The target was a bacteriocin immunity protein from a Candidatus Pacearchaeota archaeon.

Target sequence: MAKNDYEKKTAKEMLNLVEQYIKSQDKKPFAEKLNKLSNDVYYKNQSRVSQKMIDLSLAIHSFTQACLSGGRFQDLEEFVPDLKEIIGG

Starting nanobody, numbered sequentially along its chain: EVQLVESGGGLVQAGGSLRLSCAASGSTFSTYPVGWYRQAPGKQRVVVASISSNGNTYYSNSVKGRFTISRDNAKNTVYLQMNSLKPEDTAVYYCWLLDESNTMYWGQGTQVTVSS

Structure prediction before any mutation:
Amino acid sequence: MAKNDYEKKTAKEMLNLVEQYIKSQDKKPFAEKLNKLSNDVYYKNQSRVSQKMIDLSLAIHSFTQACLSGGRFQDLEEFVPDLKEIIGG
Amino acid sequence: EVQLVESGGGLVQAGGSLRLSCAASGSTFSTYPVGWYRQAPGKQRVVVASISSNGNTYYSNSVKGRFTISRDNAKNTVYLQMNSLKPEDTAVYYCWLLDESNTMYWGQGTQVTVSS
Repeated sequence: MAKNDYEKKTAKEMLNLVEQYIKSQDKKPFAEKLNKLSNDVYYKNQSRVSQKMIDLSLAIHSFTQACLSGGRFQDLEEFVPDLKEIIGG
Repeated sequence: EVQLVESGGGLVQAGGSLRLSCAASGSTFSTYPVGWYRQAPGKQRVVVASISSNGNTYYSNSVKGRFTISRDNAKNTVYLQMNSLKPEDTAVYYCWLLDESNTMYWGQGTQVTVSS
């Protein structure tokens, strides 16, 4: 089985950040880390990840960008199943 | 120089449906993610949905199962089909586009009012 070490490692980091975001009272630091990491995947590292990870990173970036630009820090649990799938696959 | 124009809003009873449209000019949707956010009076904006260039969709939990985002790249238009509307869906709805420079564009919005 050929593994994409970057993709699985990065998805694990994203999942950890999403889980901390969900649990935390102060969500801003985790939103900032997620926004930066997803930005780096989508804009700088597409060749190192699957299309599913590209699309997921864009969605995470868009949702966190809205939160950080004066929006409500809305629940991000909708991204958990896709992150787990990437990690397991 | 991207311009977005939302339409299709209005007054509807709870349980009803509306379809919003957003037309783009100055660029194409086909290479960029697009989506919708909404803002109720006195509240912060909330991202509702997004659709990737490849057609993959993501929804906030508050609308999942009730709203469907779609895109027509030939017409540079994104749609939001809103079913089973609730009074808490009342807001101004804005479409957005995120370009390759990480610049987010949005239009003037369209009002959706859901009466109980």

All structures and outcomes here were predicted rather than measured, and real binding may differ.

## Variant 1: Glu100→Asn

The first swap was Glu100→Asn in the binder's CDR3. The starting design could not be placed reliably on the target, so Glu100 had no assignable contacts. The swap was computed to be neutral, and the starting design remained the incumbent. Removing this negative charge left the placement unresolved.

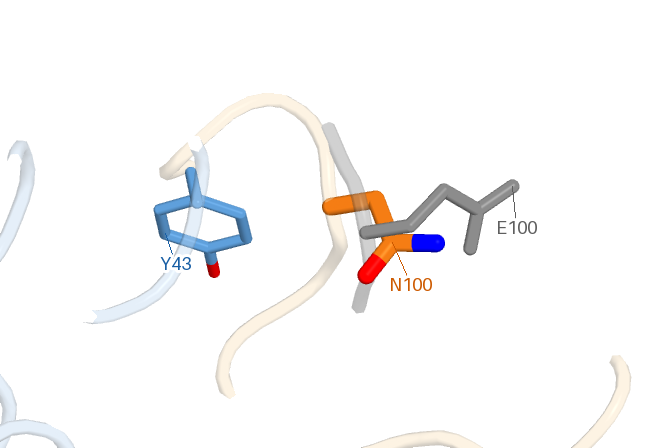
Glu100→Asn near target Tyr43, with the old side chain in gray, the new one in orange and the target residue in blue. Only one of the repeated predictions is pictured each time, with dashes for its possible hydrogen bonds; the discussion ignores those that don't recur across predictions.

## Variant 2: Asn56→Ser

In CDR2, Asn56→Ser shortened a polar side chain whose partners were likewise unknown. The swap was predicted to stabilize the complex, and this variant became the incumbent. The binder now had a credible pose, in which Ser56 lay against target Gln51 and hydrogen-bonded to both Gln51 and Asp55. A small hydroxyl probably fitted this polar stretch of helix more easily than the longer amide.

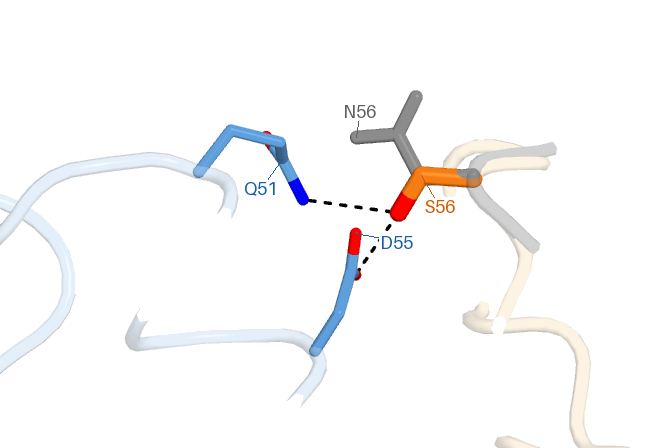
Asn56→Ser with target Gln51 and Asp55, the old binder superimposed on the new pose.

## Variant 3: Ile51→Val

Ile51→Val trimmed a CDR2 residue that only grazed target Leu58. The predicted stability was essentially unchanged, and Ile51 stayed. Valine made the same marginal contact, which suggested that isoleucine's extra carbon added little to the interface.

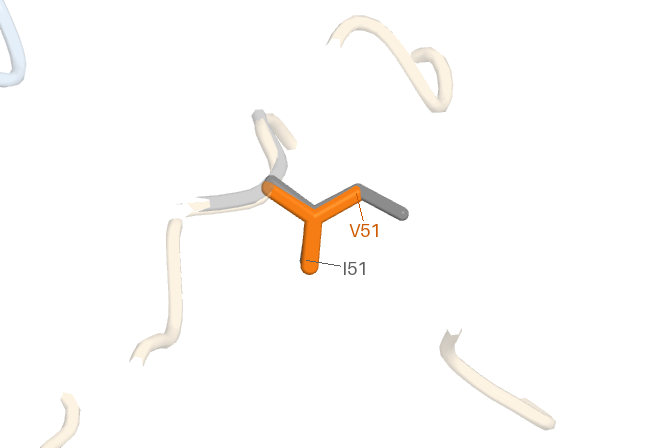
Ile51→Val in the binder, with no target residue near enough to be shown.

## Variant 4: Glu100→Tyr

Glu100→Tyr put an aromatic ring in CDR3, where the glutamate had no persistent contact with the target in the incumbent's pose. The computed effect was neutral, so the swap was not kept. Tyrosine found no lasting partner either, apparently leaving its ring with little to contribute.

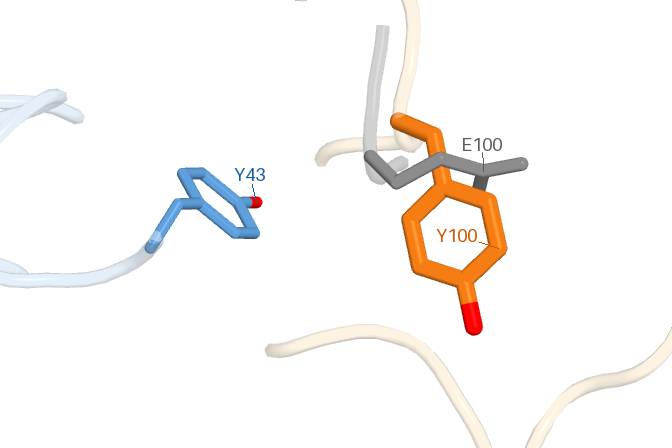
Glu100→Tyr shown with target Tyr43.

## Variant 5: Pro33→Ala

Pro33 in CDR1 rested against target Tyr42 and Leu58, and Pro33→Ala replaced its ring with a methyl group. This was computed to be unfavorable, and proline was retained. The variant no longer had a dependable pose. Alanine offers less nonpolar surface and allows more backbone motion, and either could have loosened the fit against this hydrophobic patch.

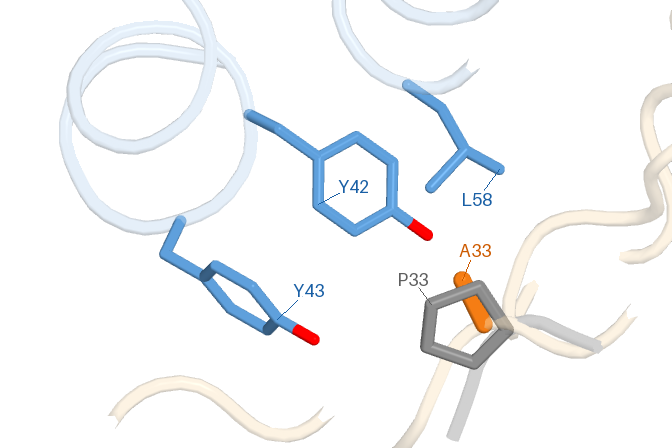
Pro33→Ala beside target Tyr42, Tyr43 and Leu58.

## Variant 6: Leu98→Asn

Leu98→Asn introduced a polar amide where the CDR3 leucine leaned on target Tyr43 and His61. The swap was predicted neither to stabilize nor to destabilize the complex, and the incumbent stood.

In a shifted pose, Asn98 contacted target His61 and Gln65, with a hydrogen bond to Gln65 and a backbone hydrogen bond to Tyr43. Among other changes, binder Tyr58 gained a contact with target Phe63 and a hydrogen bond to Glu78, but left Phe79. The gains and losses may have roughly cancelled.

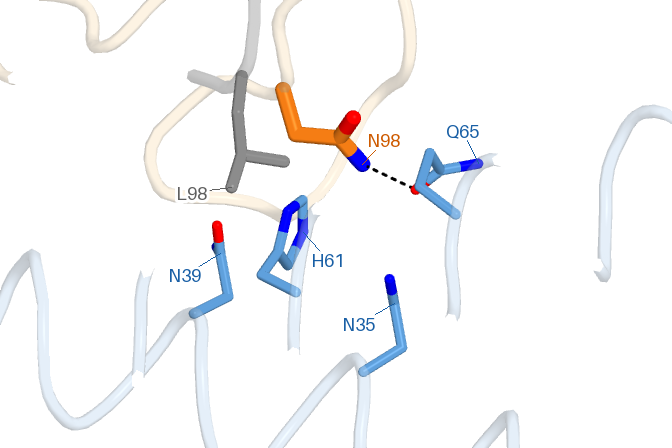
Leu98→Asn with target Asn35, Asn39, His61 and Gln65, the old binder overlaid on the new pose.

## Variant 7: Asn102→Asp

Asn102→Asp added a negative charge to CDR3 with little change in shape. The asparagine had hydrogen-bonded to target His61 and made a backbone hydrogen bond to Gln65. The swap was computed to be strongly favorable and was carried forward.

Asp102 kept both bonds, added hydrogen bonds to target Asn39 and Tyr43, and sat closely against Tyr43 and His61. Elsewhere, binder Ser53 gained a hydrogen bond to target Tyr42 and binder Met104 reached Ala66, while binder Asn54 lost its bond to Gln51. A carboxylate accepts hydrogen bonds through both oxygens, which likely suited this cluster of donors on the target.

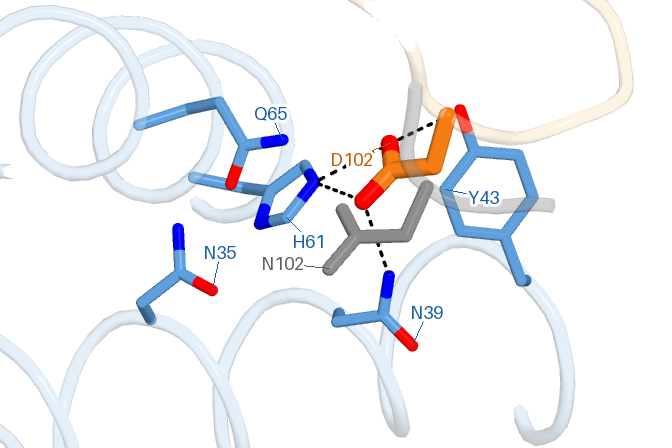
Asn102→Asp among target Asn35, Asn39, Tyr43, His61 and Gln65.

## Variant 8: Ile51→Pro

Binder Ile51 still only brushed target Leu58 when Ile51→Pro was tried. The swap was predicted to destabilize the complex and was dropped.

Proline touched Leu58 just as lightly, but other contacts changed. Binder Ser50, Ser52 and Asn54 gained interactions with target Ala59, Asp55 and Gln51, respectively. Meanwhile, binder Pro33 and Ser53 lost interactions with target Tyr42, as did binder Trp96 with Leu58. Proline restricts the backbone and lacks an amide hydrogen, so it may have distorted the start of CDR2 at the expense of nearby packing.

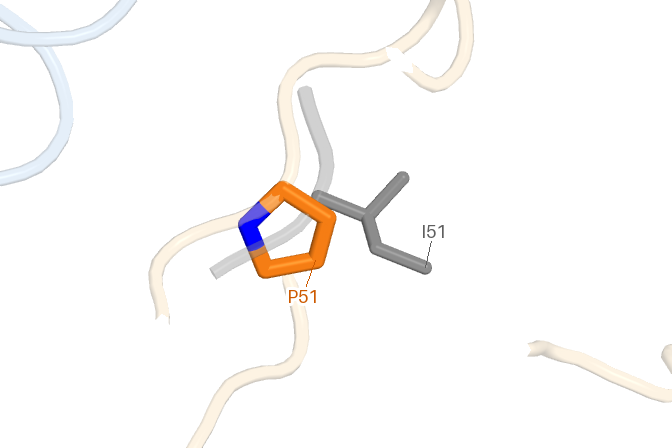
Ile51→Pro in the binder, with no target residue close enough to appear.

## Variant 9: Ser56→Lys

Ser56→Lys placed a long, positively charged side chain where the CDR2 serine hydrogen-bonded to target Gln51 and Asp55. The computed result was strongly unfavorable, and Ser56 stayed.

Lys56 lay against Asp55 but made neither hydrogen bond. The pose moved, bringing binder Arg45 and Val46 into new interactions with target Arg72 while binder Pro33 and Ser52 came off Tyr42. Despite the nearby negative charge, lysine was probably too long to reproduce serine's close polar fit.

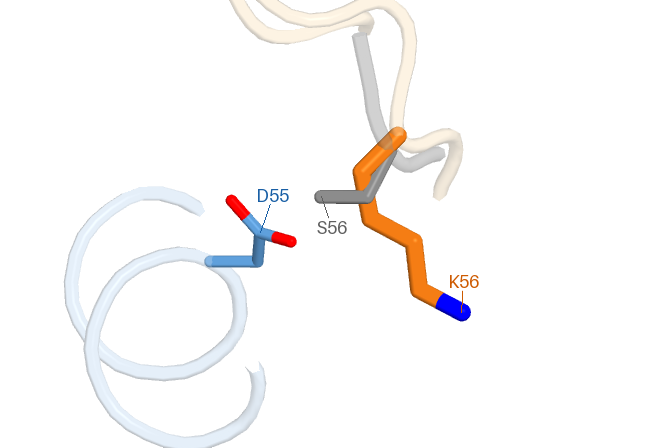
Ser56→Lys beside target Asp55, with the old binder superimposed on the new pose.

## Variant 10: Met104→Leu

Met104 in CDR3 lay across target Ser62, Gln65 and Ala66, and Met104→Leu made it shorter and branched. The prediction showed no appreciable change, so the incumbent kept methionine. Leu104 held on to Gln65 and Ala66 but not Ser62, suggesting that either nonpolar side chain could cover this surface adequately.

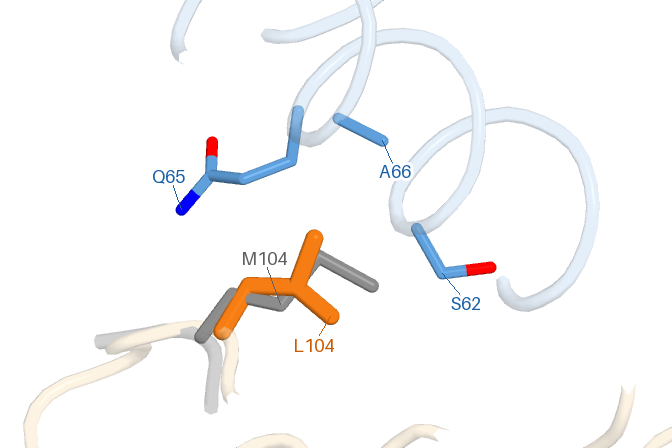
Met104→Leu with target Ser62, Gln65 and Ala66.

## Variant 11: Ser56→Arg

Ser56→Arg exchanged the binder's small hydrogen-bonding partner for target Gln51 and Asp55 for a large, positively charged one. It was predicted to destabilize the complex severely and was discarded. No reliable pose emerged, so new contacts could not be read. Together with the asparagine and lysine results, this pointed to a preference for a short side chain here.

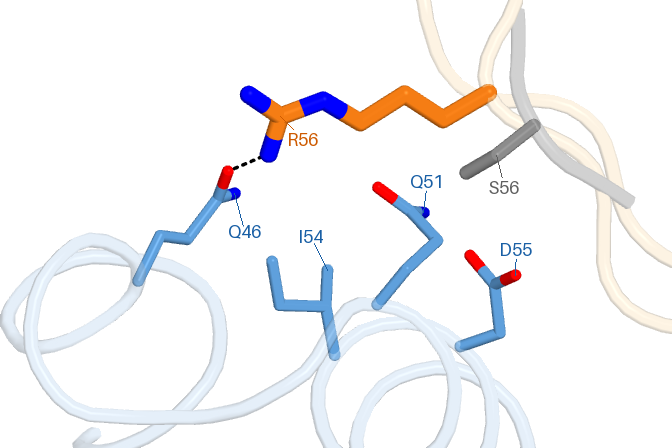
Ser56→Arg near target Gln46, Gln51, Ile54 and Asp55.

## Variant 12: Pro33→Leu

Pro33→Leu offered a larger hydrophobic side chain where the CDR1 proline met target Tyr42 and Leu58. The swap was computed to be highly unfavorable, leaving the incumbent in place. As with alanine, the binder's position became uncertain. Since both a smaller and a larger residue fared worse, proline's shape or backbone constraint seemed to matter more than hydrophobicity alone.

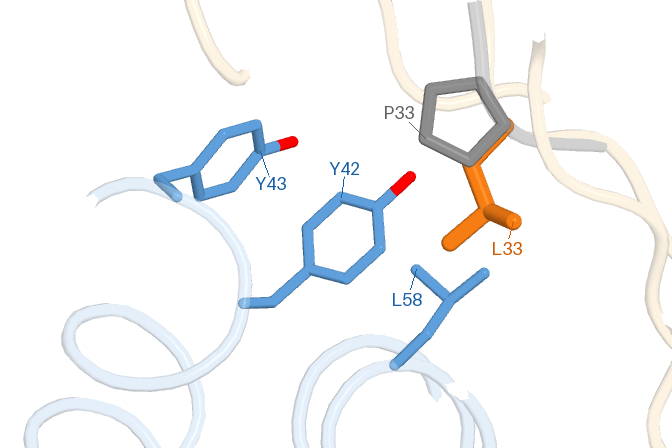
Pro33→Leu with target Tyr42, Tyr43 and Leu58, the variant overlaid on the earlier design's pose.

## Variant 13: Leu98→Trp

Leu98→Trp enlarged a CDR3 residue that, in the current incumbent, rested only on target Ser62. The swap was predicted to stabilize the complex and was adopted.

Trp98 spread over target Asn39, Tyr42, Tyr43, Leu58 and His61, forming a hydrogen bond to His61 and a backbone hydrogen bond to Tyr43. As the pose shifted, binder Arg45 gained hydrogen bonds to target Ser69, binder Gln44 moved from Gln74 to Gly71, and binder Ser52 and Ser53 gave up interactions with Tyr42. The broad indole ring, which can also donate a hydrogen bond, probably filled this partly aromatic, partly polar site better than leucine.

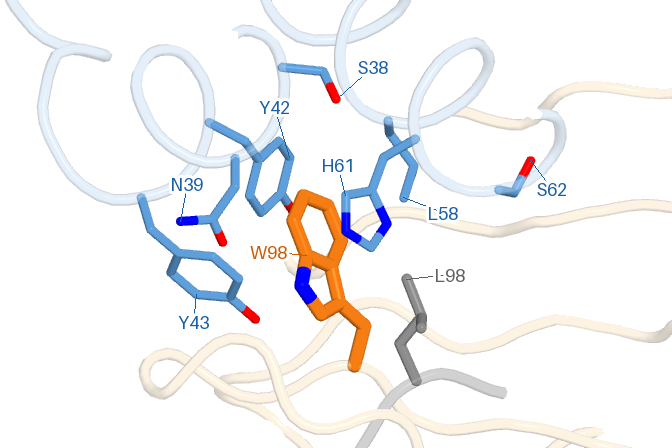
Leu98→Trp among target Ser38, Asn39, Tyr42, Tyr43, Leu58, His61 and Ser62.

## Variant 14: Asn54→Ser

Asn54→Ser shortened a CDR2 residue that hydrogen-bonded to target Gln51 in the incumbent. The swap was computed to be favorable, and the variant became the new incumbent. Ser54 made only a glancing contact with Gln51, so the contacts did not explain the gain.

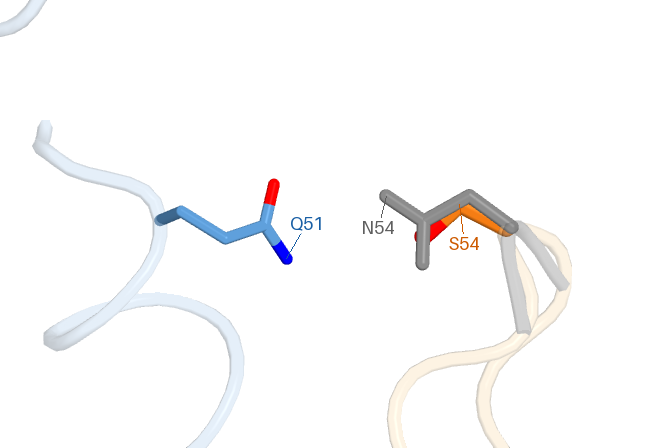
Asn54→Ser beside target Gln51.

## Variant 15: Pro33→Ile

Pro33→Ile put a branched side chain in place of the CDR1 proline, which still sat against target Tyr42 and Leu58. A large destabilization of the complex was predicted, and the swap was rejected.

Ile33 kept both contacts and also reached target Tyr43, including through a backbone hydrogen bond. Binder Ser50 and Ser52 gained interactions too. However, binder Trp98 lost its contact with target Tyr42, binder Tyr58 its packing against Glu78, and binder Arg45 a hydrogen bond to Ser69. Giving up the compact, rigid ring may have disturbed more valuable interactions than it created.

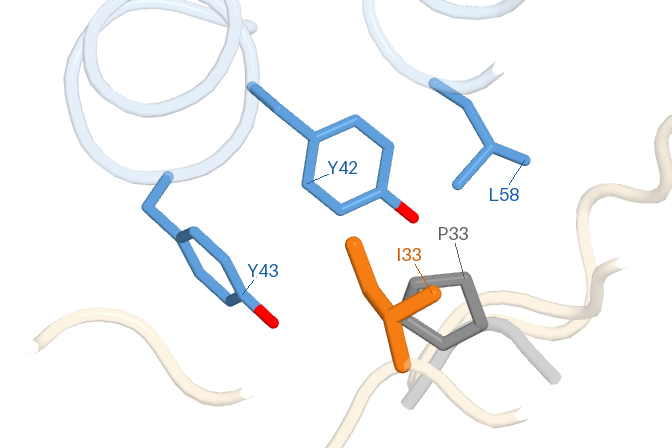
Pro33→Ile against target Tyr42, Tyr43 and Leu58.

## Variant 16: Trp98→Met

Trp98→Met substituted a flexible nonpolar chain for the CDR3 tryptophan, which covered target Tyr42, Tyr43 and Leu58 and hydrogen-bonded to Asn39 and His61. This was computed to be very unfavorable, and Trp98 was retained. The variant could not be positioned with confidence. Methionine presumably could not replace the flat surface and side-chain hydrogen bonding on which this pose had come to depend.

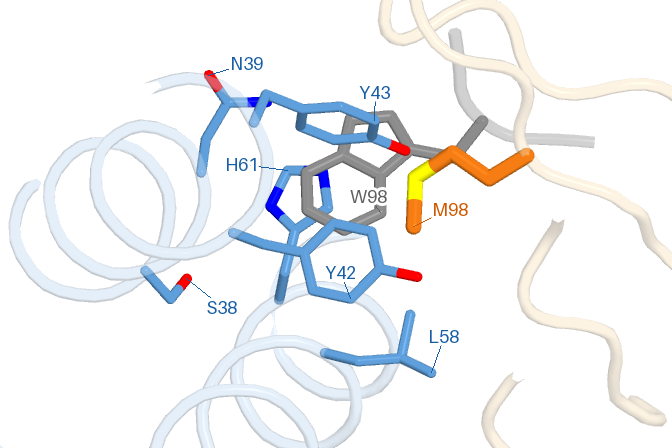
Trp98→Met with target Ser38, Asn39, Tyr42, Tyr43, Leu58 and His61.

## The resulting design

The best design overall was variant 14, which carried Asn54→Ser, Asn56→Ser, Leu98→Trp and Asn102→Asp. It was computed to be far more favorable than the starting nanobody, and its interface was predicted with confidence.

Final sequence: EVQLVESGGGLVQAGGSLRLSCAASGSTFSTYPVGWYRQAPGKQRVVVASISSSGSTYYSNSVKGRFTISRDNAKNTVYLQMNSLKPEDTAVYYCWLWDESDTMYWGQGTQVTVSS

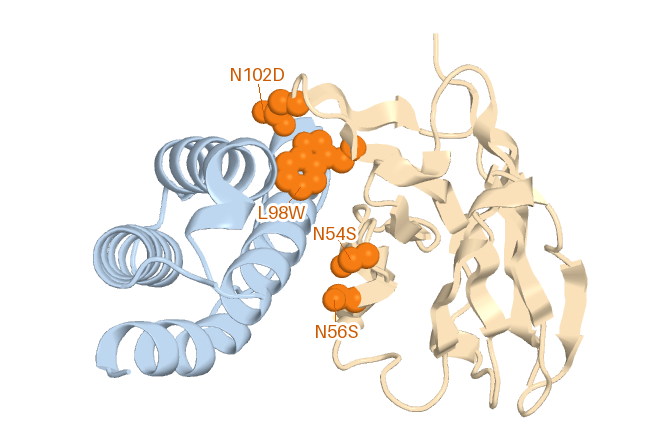
The whole final complex, with the target in pale blue, the binder in pale orange and the side chains that differ from the start as orange spheres.

## What the predictions favored

The predictions favored a large aromatic residue at binder position 98, where tryptophan covered the target's helical surface around Asn39, Tyr42, Tyr43, Leu58 and His61. Proline was preferred at binder position 33, sharing Tyr42 and Leu58. A short acidic side chain suited position 102, which in the final complex touched target Asn39 and hydrogen-bonded to His61. In CDR2, serine was favored at position 56, where it bonded to target Asp55, and at position 54 for less clear reasons.

Several residues that were never swapped also carried the modelled interface, so their preferences remained untested. Binder Tyr58 lay against target Ala59, Phe63 and Phe79 and hydrogen-bonded to Glu78, while binder Tyr37 and Trp96 met Ser62. The framework stretch from Gln44 to Val47 engaged target Ser69 and the loop residues Gly71, Arg72 and Gln74.

Valine at binder position 51, asparagine or tyrosine at 100 and leucine at 104 made little difference when tried, although Glu100 did contact target Tyr43 in the final pose. The predictions argued against replacing Pro33, putting proline at 51, exchanging Trp98 for methionine, or placing a long basic side chain at 56, even with the target's acidic Asp55 close by.